Changing a nanobody against a TetR-type target

The target is an HTH tetR-type domain-containing protein from Actinomycetes.

Target sequence: MARRRGWNGAPPASDEEASRRIVDTAVRLIAETGSDVSLAQVAASLGVIRQTVYRYYPTADALMRAAAIASVDGFLDRLTEAVRGMRDPAEAMAEAVMFTLRDVVRTPHLGILIAQPYAHTHPENLTSEEAQVFGVRMLERFDVDWAEYGFADESARHDLVEFLLRVLLSFFVAPNVPSRSDDELKSFIKRWVGGAILAQKR

Starting nanobody, numbered sequentially along its chain: DVQLVESGGGLVQPGGSLRLSCAASESISKYLLMAWYRQGPGEQRELVAVISNFGFTNYADSVKGRFTISRDNAKNMVYLLMSNLRPEDTAVYYCNRPFQSPWGQGTQVTVSS

Predicted complex (target, then binder):
């Protein structure tokens, strides 16, 4: 009858804590394996039975979606550091795009969430509501005064986010024609994407 | 769906080298990420190396400095050059796009004296 103590001897104090620890474990396992994780793998890592995990996340797809959403904050924190102190929107955006293209090899599941959404239960379009919310949060991390450059209105910022998502998707699905070094690619982005941003200044 | 076929595995002594190949049945230029994974006996499949269409790479700590991933989009090929092989590198090696299924049959790499 002796059961192993669940949660490796440290049970959560609330359902909210339990849910959060399940997702954090999934994020860690995804990062370690580079692959989807099953409910069984997460349960084993937490020292619980599968039914315990199922109570909070009834399918692997639900857990993977929650893990992807949780990973956005980590990406945004890293992005914030990459563009810290940059007040010129063209320079900051060129750096942010380059950071995103580099970081995707470190967090492949974010690339799937943004660019190849068929890994989601409902992966239908390039400019999903989730991607828009993510993009607006990204702009808020910059040290750029967006209002000064023509983006005071919420609709103007949403338009910018859509434009940037379409540019990123283009790089995701049809990169490297022509091939460019990192510096050449950054200069290309600064000239064309940065130029478009600066042109919106009133 | 793309078909991905791994080859180039074999038996090699510690310290040796192998070059794995992954042949795709269609253009891989539209896939941002290509990756090599491995699965040792009784282990979970783990990510070994990732390469983007821009040539950015990332490696598992256990293989960094010893393995090199590359891709040739014109030939629809992905490669893994493995150097200074160790017994712990023994595994079936798979290529895929991250988080995609189904998996191919893989190619066996055995590092043994």
């Amino acid at each position: 009858m002796a059961r192993r103590r669940g949660w490796n001897g440290a049970p959560p104090a609330s359902d909210e804590e339990a849910s959060r620890r399940i997702v954090d474990t999934a994020v860690r396992l995804i990062a370690e394996t580079g692959s989807d994780v099953s409910l069984a793998q997460v349960a084993a890592s937490l020292g619980v039975i599968r039914q315990t995990v199922y109570r909070y996340y009834p399918t692997a797809d639900a857990l993977m979606r929650a893990a992807a959403i949780a990973s956005v904050d980590g990406f945004l924190d890293r992005l914030t550091e990459a563009v810290r102190g940059m007040r010129d929107p063209a320079e900051a955006m060129a750096e942010a795009v380059m950071f995103t293209l580099r970081d995707v090899v470190r967090t492949p599941h974010l690339g799937i969430l943004i660019a190849q959404p068929y890994a989601h239960t409902h992966p239908e379009n390039l400019t999903s509501e989730e991607a828009q919310v993510f993009g607006v949060r990204m702009l808020e991390r910059f040290d750029v005064d967006w209002a000064e450059y023509g983006f005071a209105d919420e609709s103007a910022r949403h338009d910018l986010v859509e434009f940037l998502l379409r540019v990123l998707l283009s790089f995701f699905v049809a990169p490297n024609v022509p091939s460019r070094s990192d510096d050449e690619l950054k200069s290309f982005i600064k000239r064309w994407v940065g130029g478009a941003i600066l042109a919106q200044k009133r | 769906d793309v078909q991905l076929v791994e080859s180039g595995g074999g038996l090699v002594q510690p310290g040796g080298s192998l070059r794995l190949s992954c042949a795709a049945s269609e253009s891989i230029s539209k896939y941002l990420l290509m990756a090599w994974y491995r699965q040792g006996p009784g282990e979970q499949r783990e990510l070994v190396a990732v390469i983007s269409n821009f040539g950015f790479t990332n490696y598992a700590d256990s293989v960094k400095g010893r393995f090199t991933i590359s891709r040739d989009n014109a030939k629809n090929m992905v490669y893994l050059l493995m150097s200074n092989l160790r017994p712990e590198d023994t595994a079936v090696y798979y290529c895929n796009r991250p988080f995609q299924s189904p998996w191919g049959q893989g190619t066996q790499v055995t590092v043994s004296s």

All structures and binding outcomes here come from computed predictions of the interface, not from measurement.

The first mutant changes T to N at position 57, in the binder's CDR2, and predicted binding is stronger. Both side chains only graze target V105, so the local contact does not explain the gain. Elsewhere, binder Q44 meets target T33, and binder F54 trades target N176 and L185 for V104 and F172. This mutant becomes the incumbent, the best design so far.

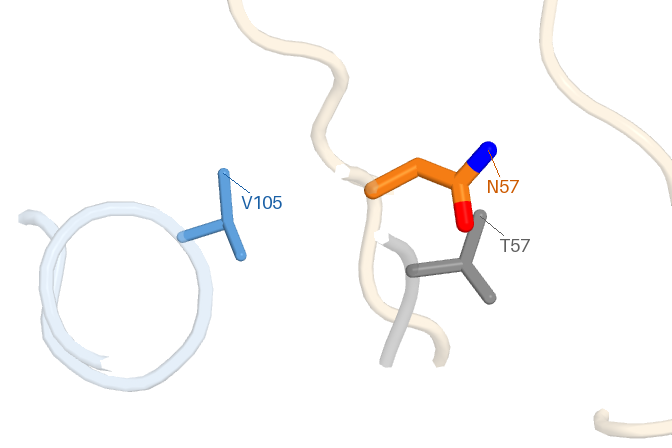
T to N at position 57 near target V105, with old side chains gray, new ones orange and target residues blue in the close-ups. Each close-up shows one of several predicted models, with close polar atoms joined by dashes; the text counts only contacts that most of the models share.

With L to W at position 33, N to Y at 58 and F to Y at 99, the modelled interface deteriorates sharply. Binder L33 lay against target V104 and P108, N58 against V105 and R106, and F99 among residues including I30, P108 and I112. The mutant cannot be placed reliably. Crowding is plausible, since every side chain grows, but no single change can be blamed.

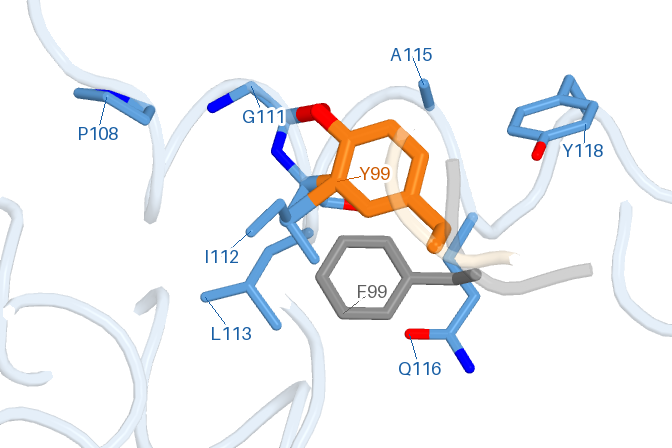
F to Y at position 99, with target P108, I112, A115 and neighbors.

Changing S to P at position 29, in CDR1, weakens predicted binding. The serine had no consistent contact; proline brushes target P175, while binder F54 loses target V104 and F172. Proline restricts the backbone and may reshape the loop unfavorably.

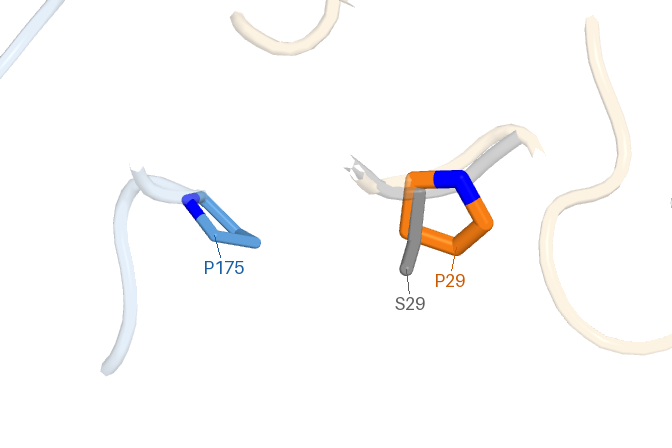
S to P at position 29 near target P175, with the old binder laid onto the new pose.

A mutant with F to H at position 54 and F to P at 56 is expected to be a much weaker binder. The two CDR2 rings covered target L101, R102, V104, V105 and F172, and no dependable pose is found without them. Lost hydrophobic packing or a proline-distorted loop could be responsible.

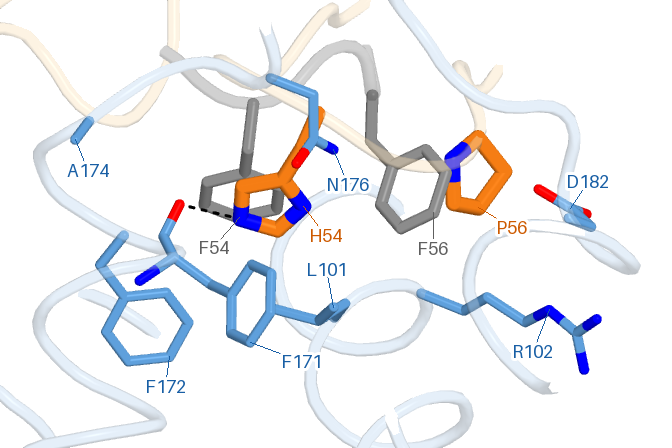
F to H at position 54 and F to P at 56, with target L101, R102, F171 and neighbors.

Combining F to W at position 56 with F to G at 99 leaves predicted binding about the same. Tryptophan keeps target L101, R102 and V105, reaches M98 and hydrogen-bonds to D182. In CDR3, glycine gives up the ring's broad packing but makes a backbone-to-backbone hydrogen bond with target G34. Gains and losses may cancel, and the incumbent stays.

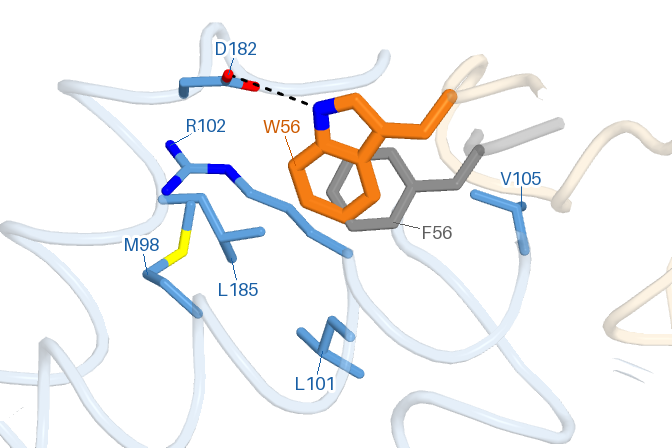
F to W at position 56, with target M98, L101, R102, V105, D182 and L185.

After L to F at position 32 and P to V at 98, the modelled interface is essentially unchanged. Binder F32 adds target V104, A115 and Q116 to the leucine's contact with F172, but V98 only skims target P108, where proline sat snugly. The wider coverage brings no net benefit, and neither change is kept.

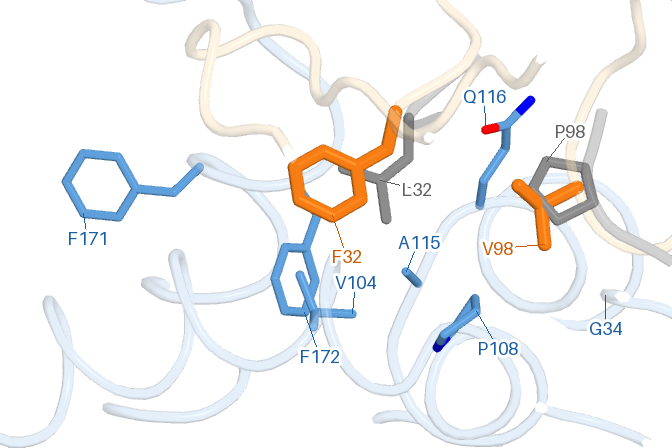
L to F at position 32 and P to V at 98, with target V104, P108, F172 and neighbors.

Predicted binding is weaker with S to D at position 52, in CDR2. Serine was only just in reach of target V105; aspartate presses against it, and the pose shifts, separating binder Q44 from target T33 and binder F54 from target V104 and F172. A carboxylate is costly to shield from water, so it probably suits this nonpolar neighbor poorly.

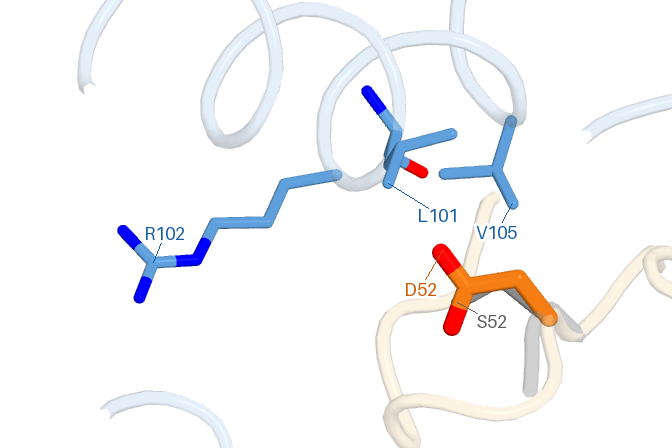
S to D at position 52 near target L101, R102 and V105, with the old binder laid onto the new pose.

Changing V to Y at position 50 and F to I at 54 makes predicted binding much weaker. Tyrosine extends from target V105 to P108, while isoleucine retains only target L101. The binder's framework also suffers: Q44 leaves target T33, and L47 loses its backbone hydrogen bond with target E32. The bulky tyrosine may pry the surfaces apart, though its effect is not isolated.

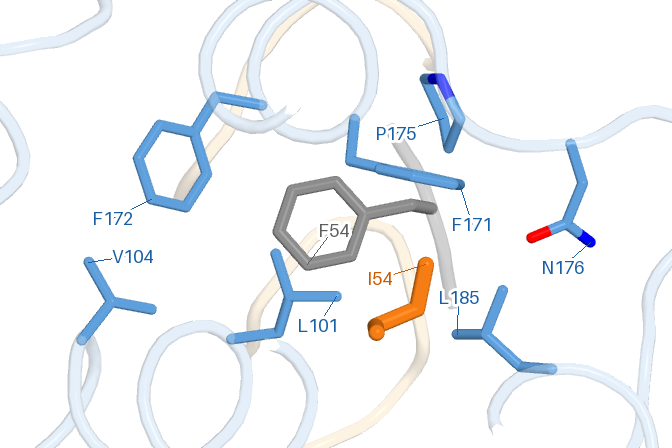
F to I at position 54, with target L101, V104, F172 and neighbors.

With S to M at position 52 and N to L at 53, the modelled interface deteriorates badly. Binder S52 sat at the edge of target V105 and N53 rested on target P175; the mutant has no trustworthy placement. Position 52 may lack room for methionine, or position 53 may need its polar amide.

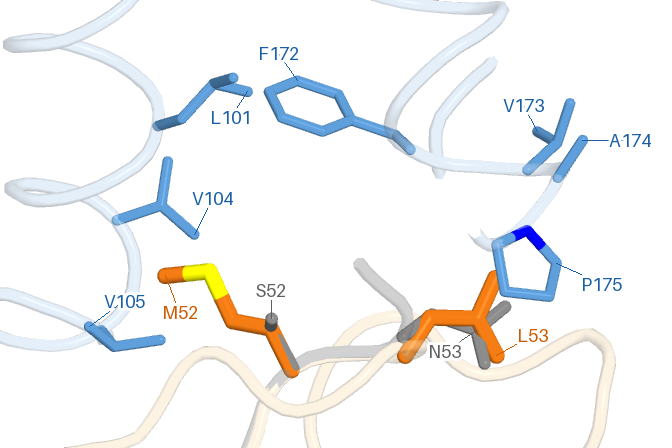
S to M at position 52 and N to L at 53 near target V105 and P175, with the mutant laid onto the earlier design's pose.

Pairing L to N at position 32 with F to Y at 56 gives an expected stronger binder. Binder N32 still lies against target F172. Y56 preserves the ring's contacts with target L101, R102 and V105 and adds a hydrogen bond to D182. Tyrosine plausibly suits a nonpolar patch with an acid at its rim, although the credit cannot be divided. Both changes enter the incumbent.

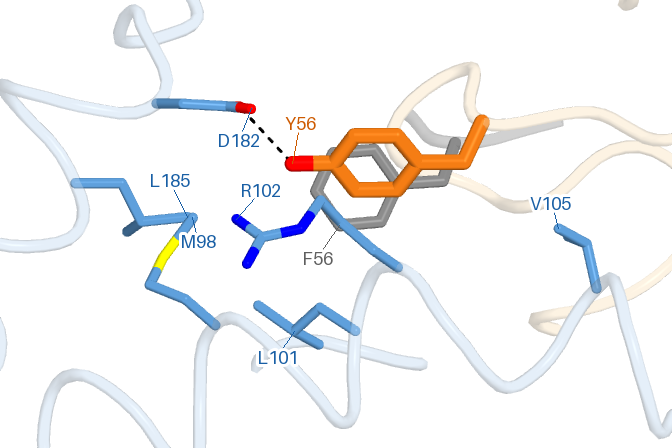
F to Y at position 56, with target L101, R102, V105, D182 and neighbors.

Next come S to T at position 52 and Y back to F at 56, and predicted binding is far weaker, with no credible pose. Phenylalanine lacks the hydroxyl that bonded to target D182, but earlier designs docked with it. That casts suspicion on threonine, whose extra methyl may not fit near target V105.

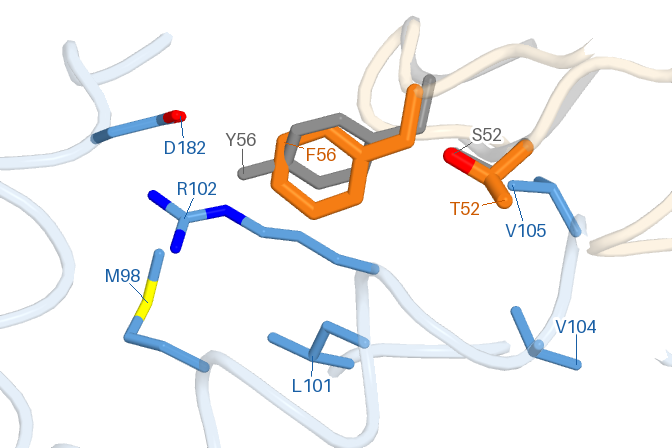
S to T at position 52 and Y to F at 56, with target V105, D182 and neighbors.

With N back to T at position 57, F to G at 99 and Q to A at 100, the modelled interface improves. Residue 57 still just grazes target V105. Binder G99 again exchanges ring packing for a backbone hydrogen bond with target G34, which A100 touches lightly and Q100 did not steadily reach. In the framework, Y37 meets target T33, Q44 hydrogen-bonds to target E32, and R45 bonds to the backbone of target T33. Smaller CDR3 side chains may let the framework settle closer. All three changes are carried forward.

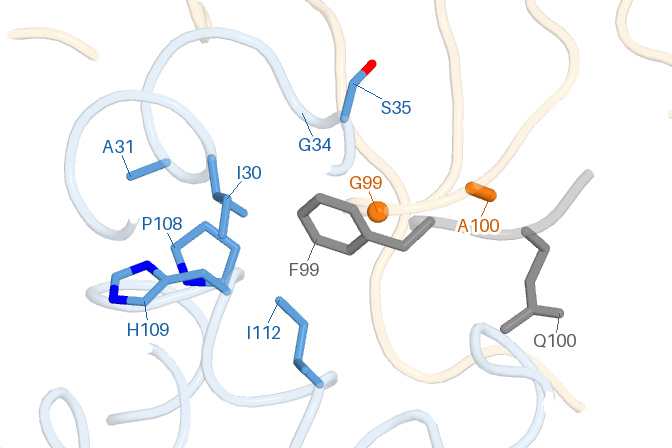
F to G at position 99 and Q to A at 100, with target I30, G34, P108 and neighbors.

Changing Y to R at position 31 and N to A at 53 weakens predicted binding. Neither residue at 31 holds a steady contact, and alanine rests on target P175 as asparagine did. Binder F54 loses target F171, but the contacts otherwise offer little explanation.

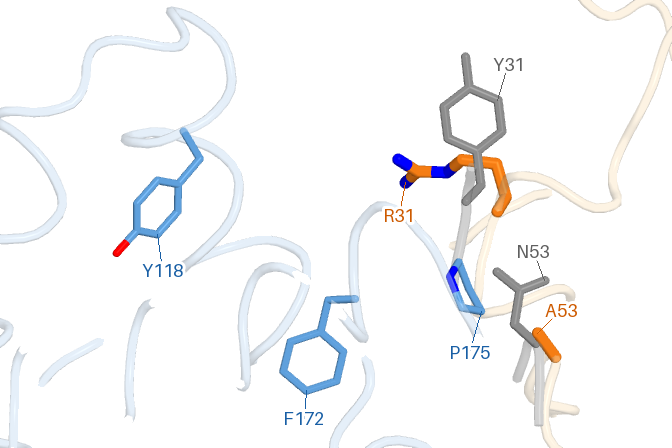
Y to R at position 31 and N to A at 53, with target Y118, F172 and P175.

S to A at position 29 makes no real difference to predicted binding. Serine by now skims target V173 and P175, and alanine skims only V173. The hydroxyl seems dispensable at this peripheral site, and the incumbent stays.

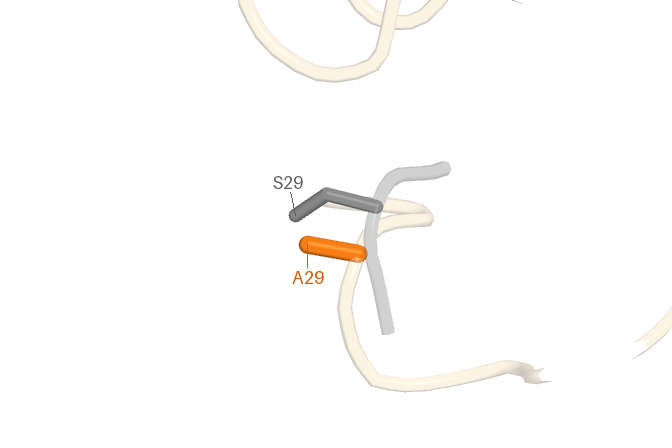
S to A at position 29, with no target residue close enough to be drawn.

A mutant carrying S to F at position 29 and L to F at 33 is expected to bind much more weakly. Binder F29 finds no steady partner, while F33 keeps target V104 but swaps P108 for V105 and A115. Binder N32 leaves target F172, and Q44 loses its bond to target E32. The added bulk may unseat neighboring residues.

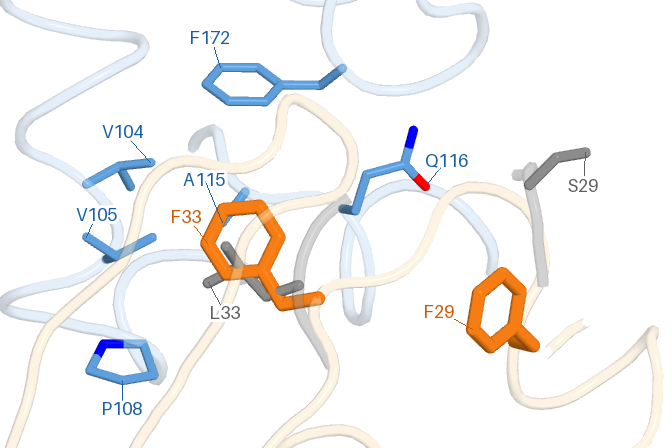
S to F at position 29 and L to F at 33, with target V104, V105, A115 and neighbors.

The modelled interface deteriorates severely with Y to I at position 31 and L to Y at 33, and the pose becomes uncertain. Binder Y31 had no regular contact, whereas L33 fitted against target V104 and P108. Tryptophan, phenylalanine and tyrosine at 33 all accompany large losses, suggesting limited space, though none is tested alone.

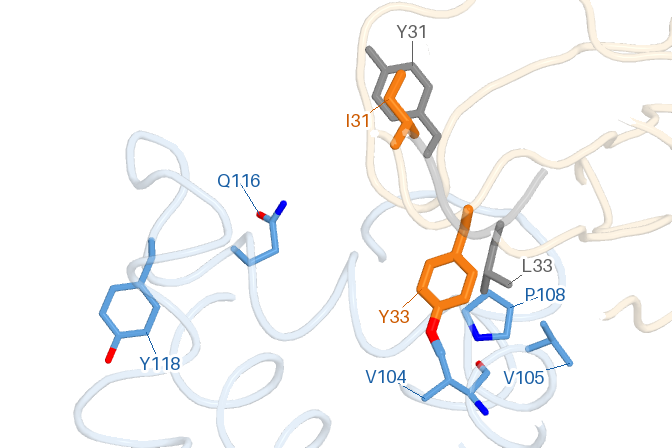
Y to I at position 31 and L to Y at 33, with target V104, P108 and neighbors.

Predicted binding is stronger with V to I at position 50 and F to Q at 54. Isoleucine keeps target V105 and reaches P108, which binder L33 relinquishes; it spans the same residues as tyrosine did, with less bulk. Glutamine replaces ring contacts with target L101, F171, N176 and L185 by a hydrogen bond to the F171 backbone. Either change could drive the gain, and both join the incumbent.

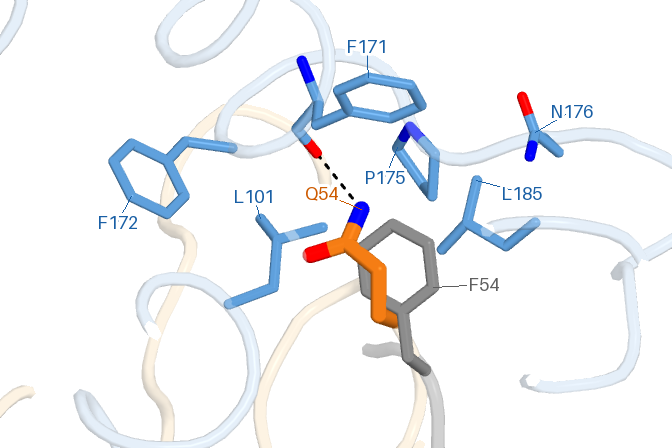
F to Q at position 54, with target L101, F171, N176, L185 and neighbors.

With N to D at position 32, predicted binding is weaker. Both residues lie against target F172 and have similar shapes, so the likely cost is a negative charge beside an aromatic face. Asparagine stays.

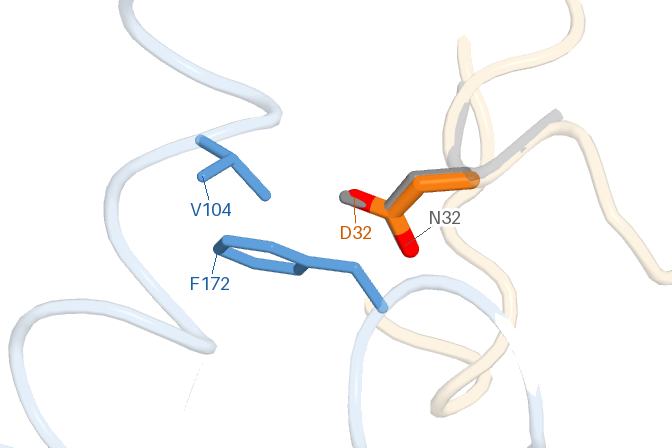
N to D at position 32, with target V104 and F172.

The best design overall carries N32, I50, Q54, Y56, G99 and A100, with position 57 back at its original threonine. It is expected to be a much stronger binder than the start, and its interface is modelled with confidence.

Final sequence: DVQLVESGGGLVQPGGSLRLSCAASESISKYNLMAWYRQGPGEQRELVAIISNQGYTNYADSVKGRFTISRDNAKNMVYLLMSNLRPEDTAVYYCNRPGASPWGQGTQVTVSS

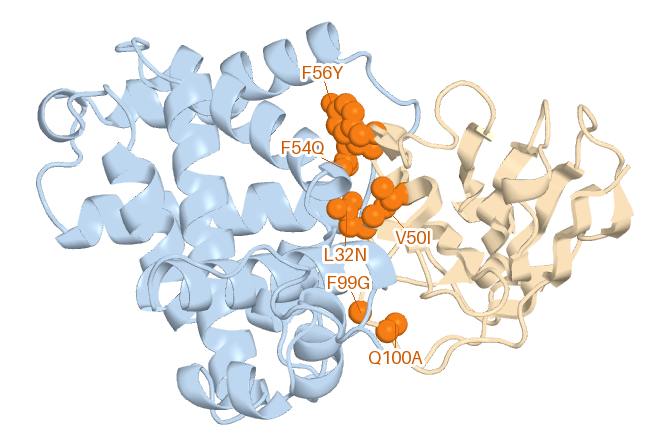
The whole final complex, with the target pale blue, the binder pale orange and side chains that differ from the start as orange spheres.

Against this target, the predictions favor moderate nonpolar side chains over V104, V105 and P108, supplied by binder L33, I50 and P98, and a tyrosine at 56 that covers target L101, R102 and V105 while bonding to D182. Around target F171 and F172 they favor neutral amides at binder positions 32, 53 and 54, the latter two bonding to the target backbone. Small residues at 99 and 100 go with a hydrogen-bonded edge, where binder Q44, R45, L47 and G99 engage target E32 through S35.

The predictions disfavor aspartate at binder positions 32 and 52 and proline at 29. Less certainly, because these changes come with others, they also disfavor aromatic rings at 33 and 50, proline at 56, and anything larger than serine at 52.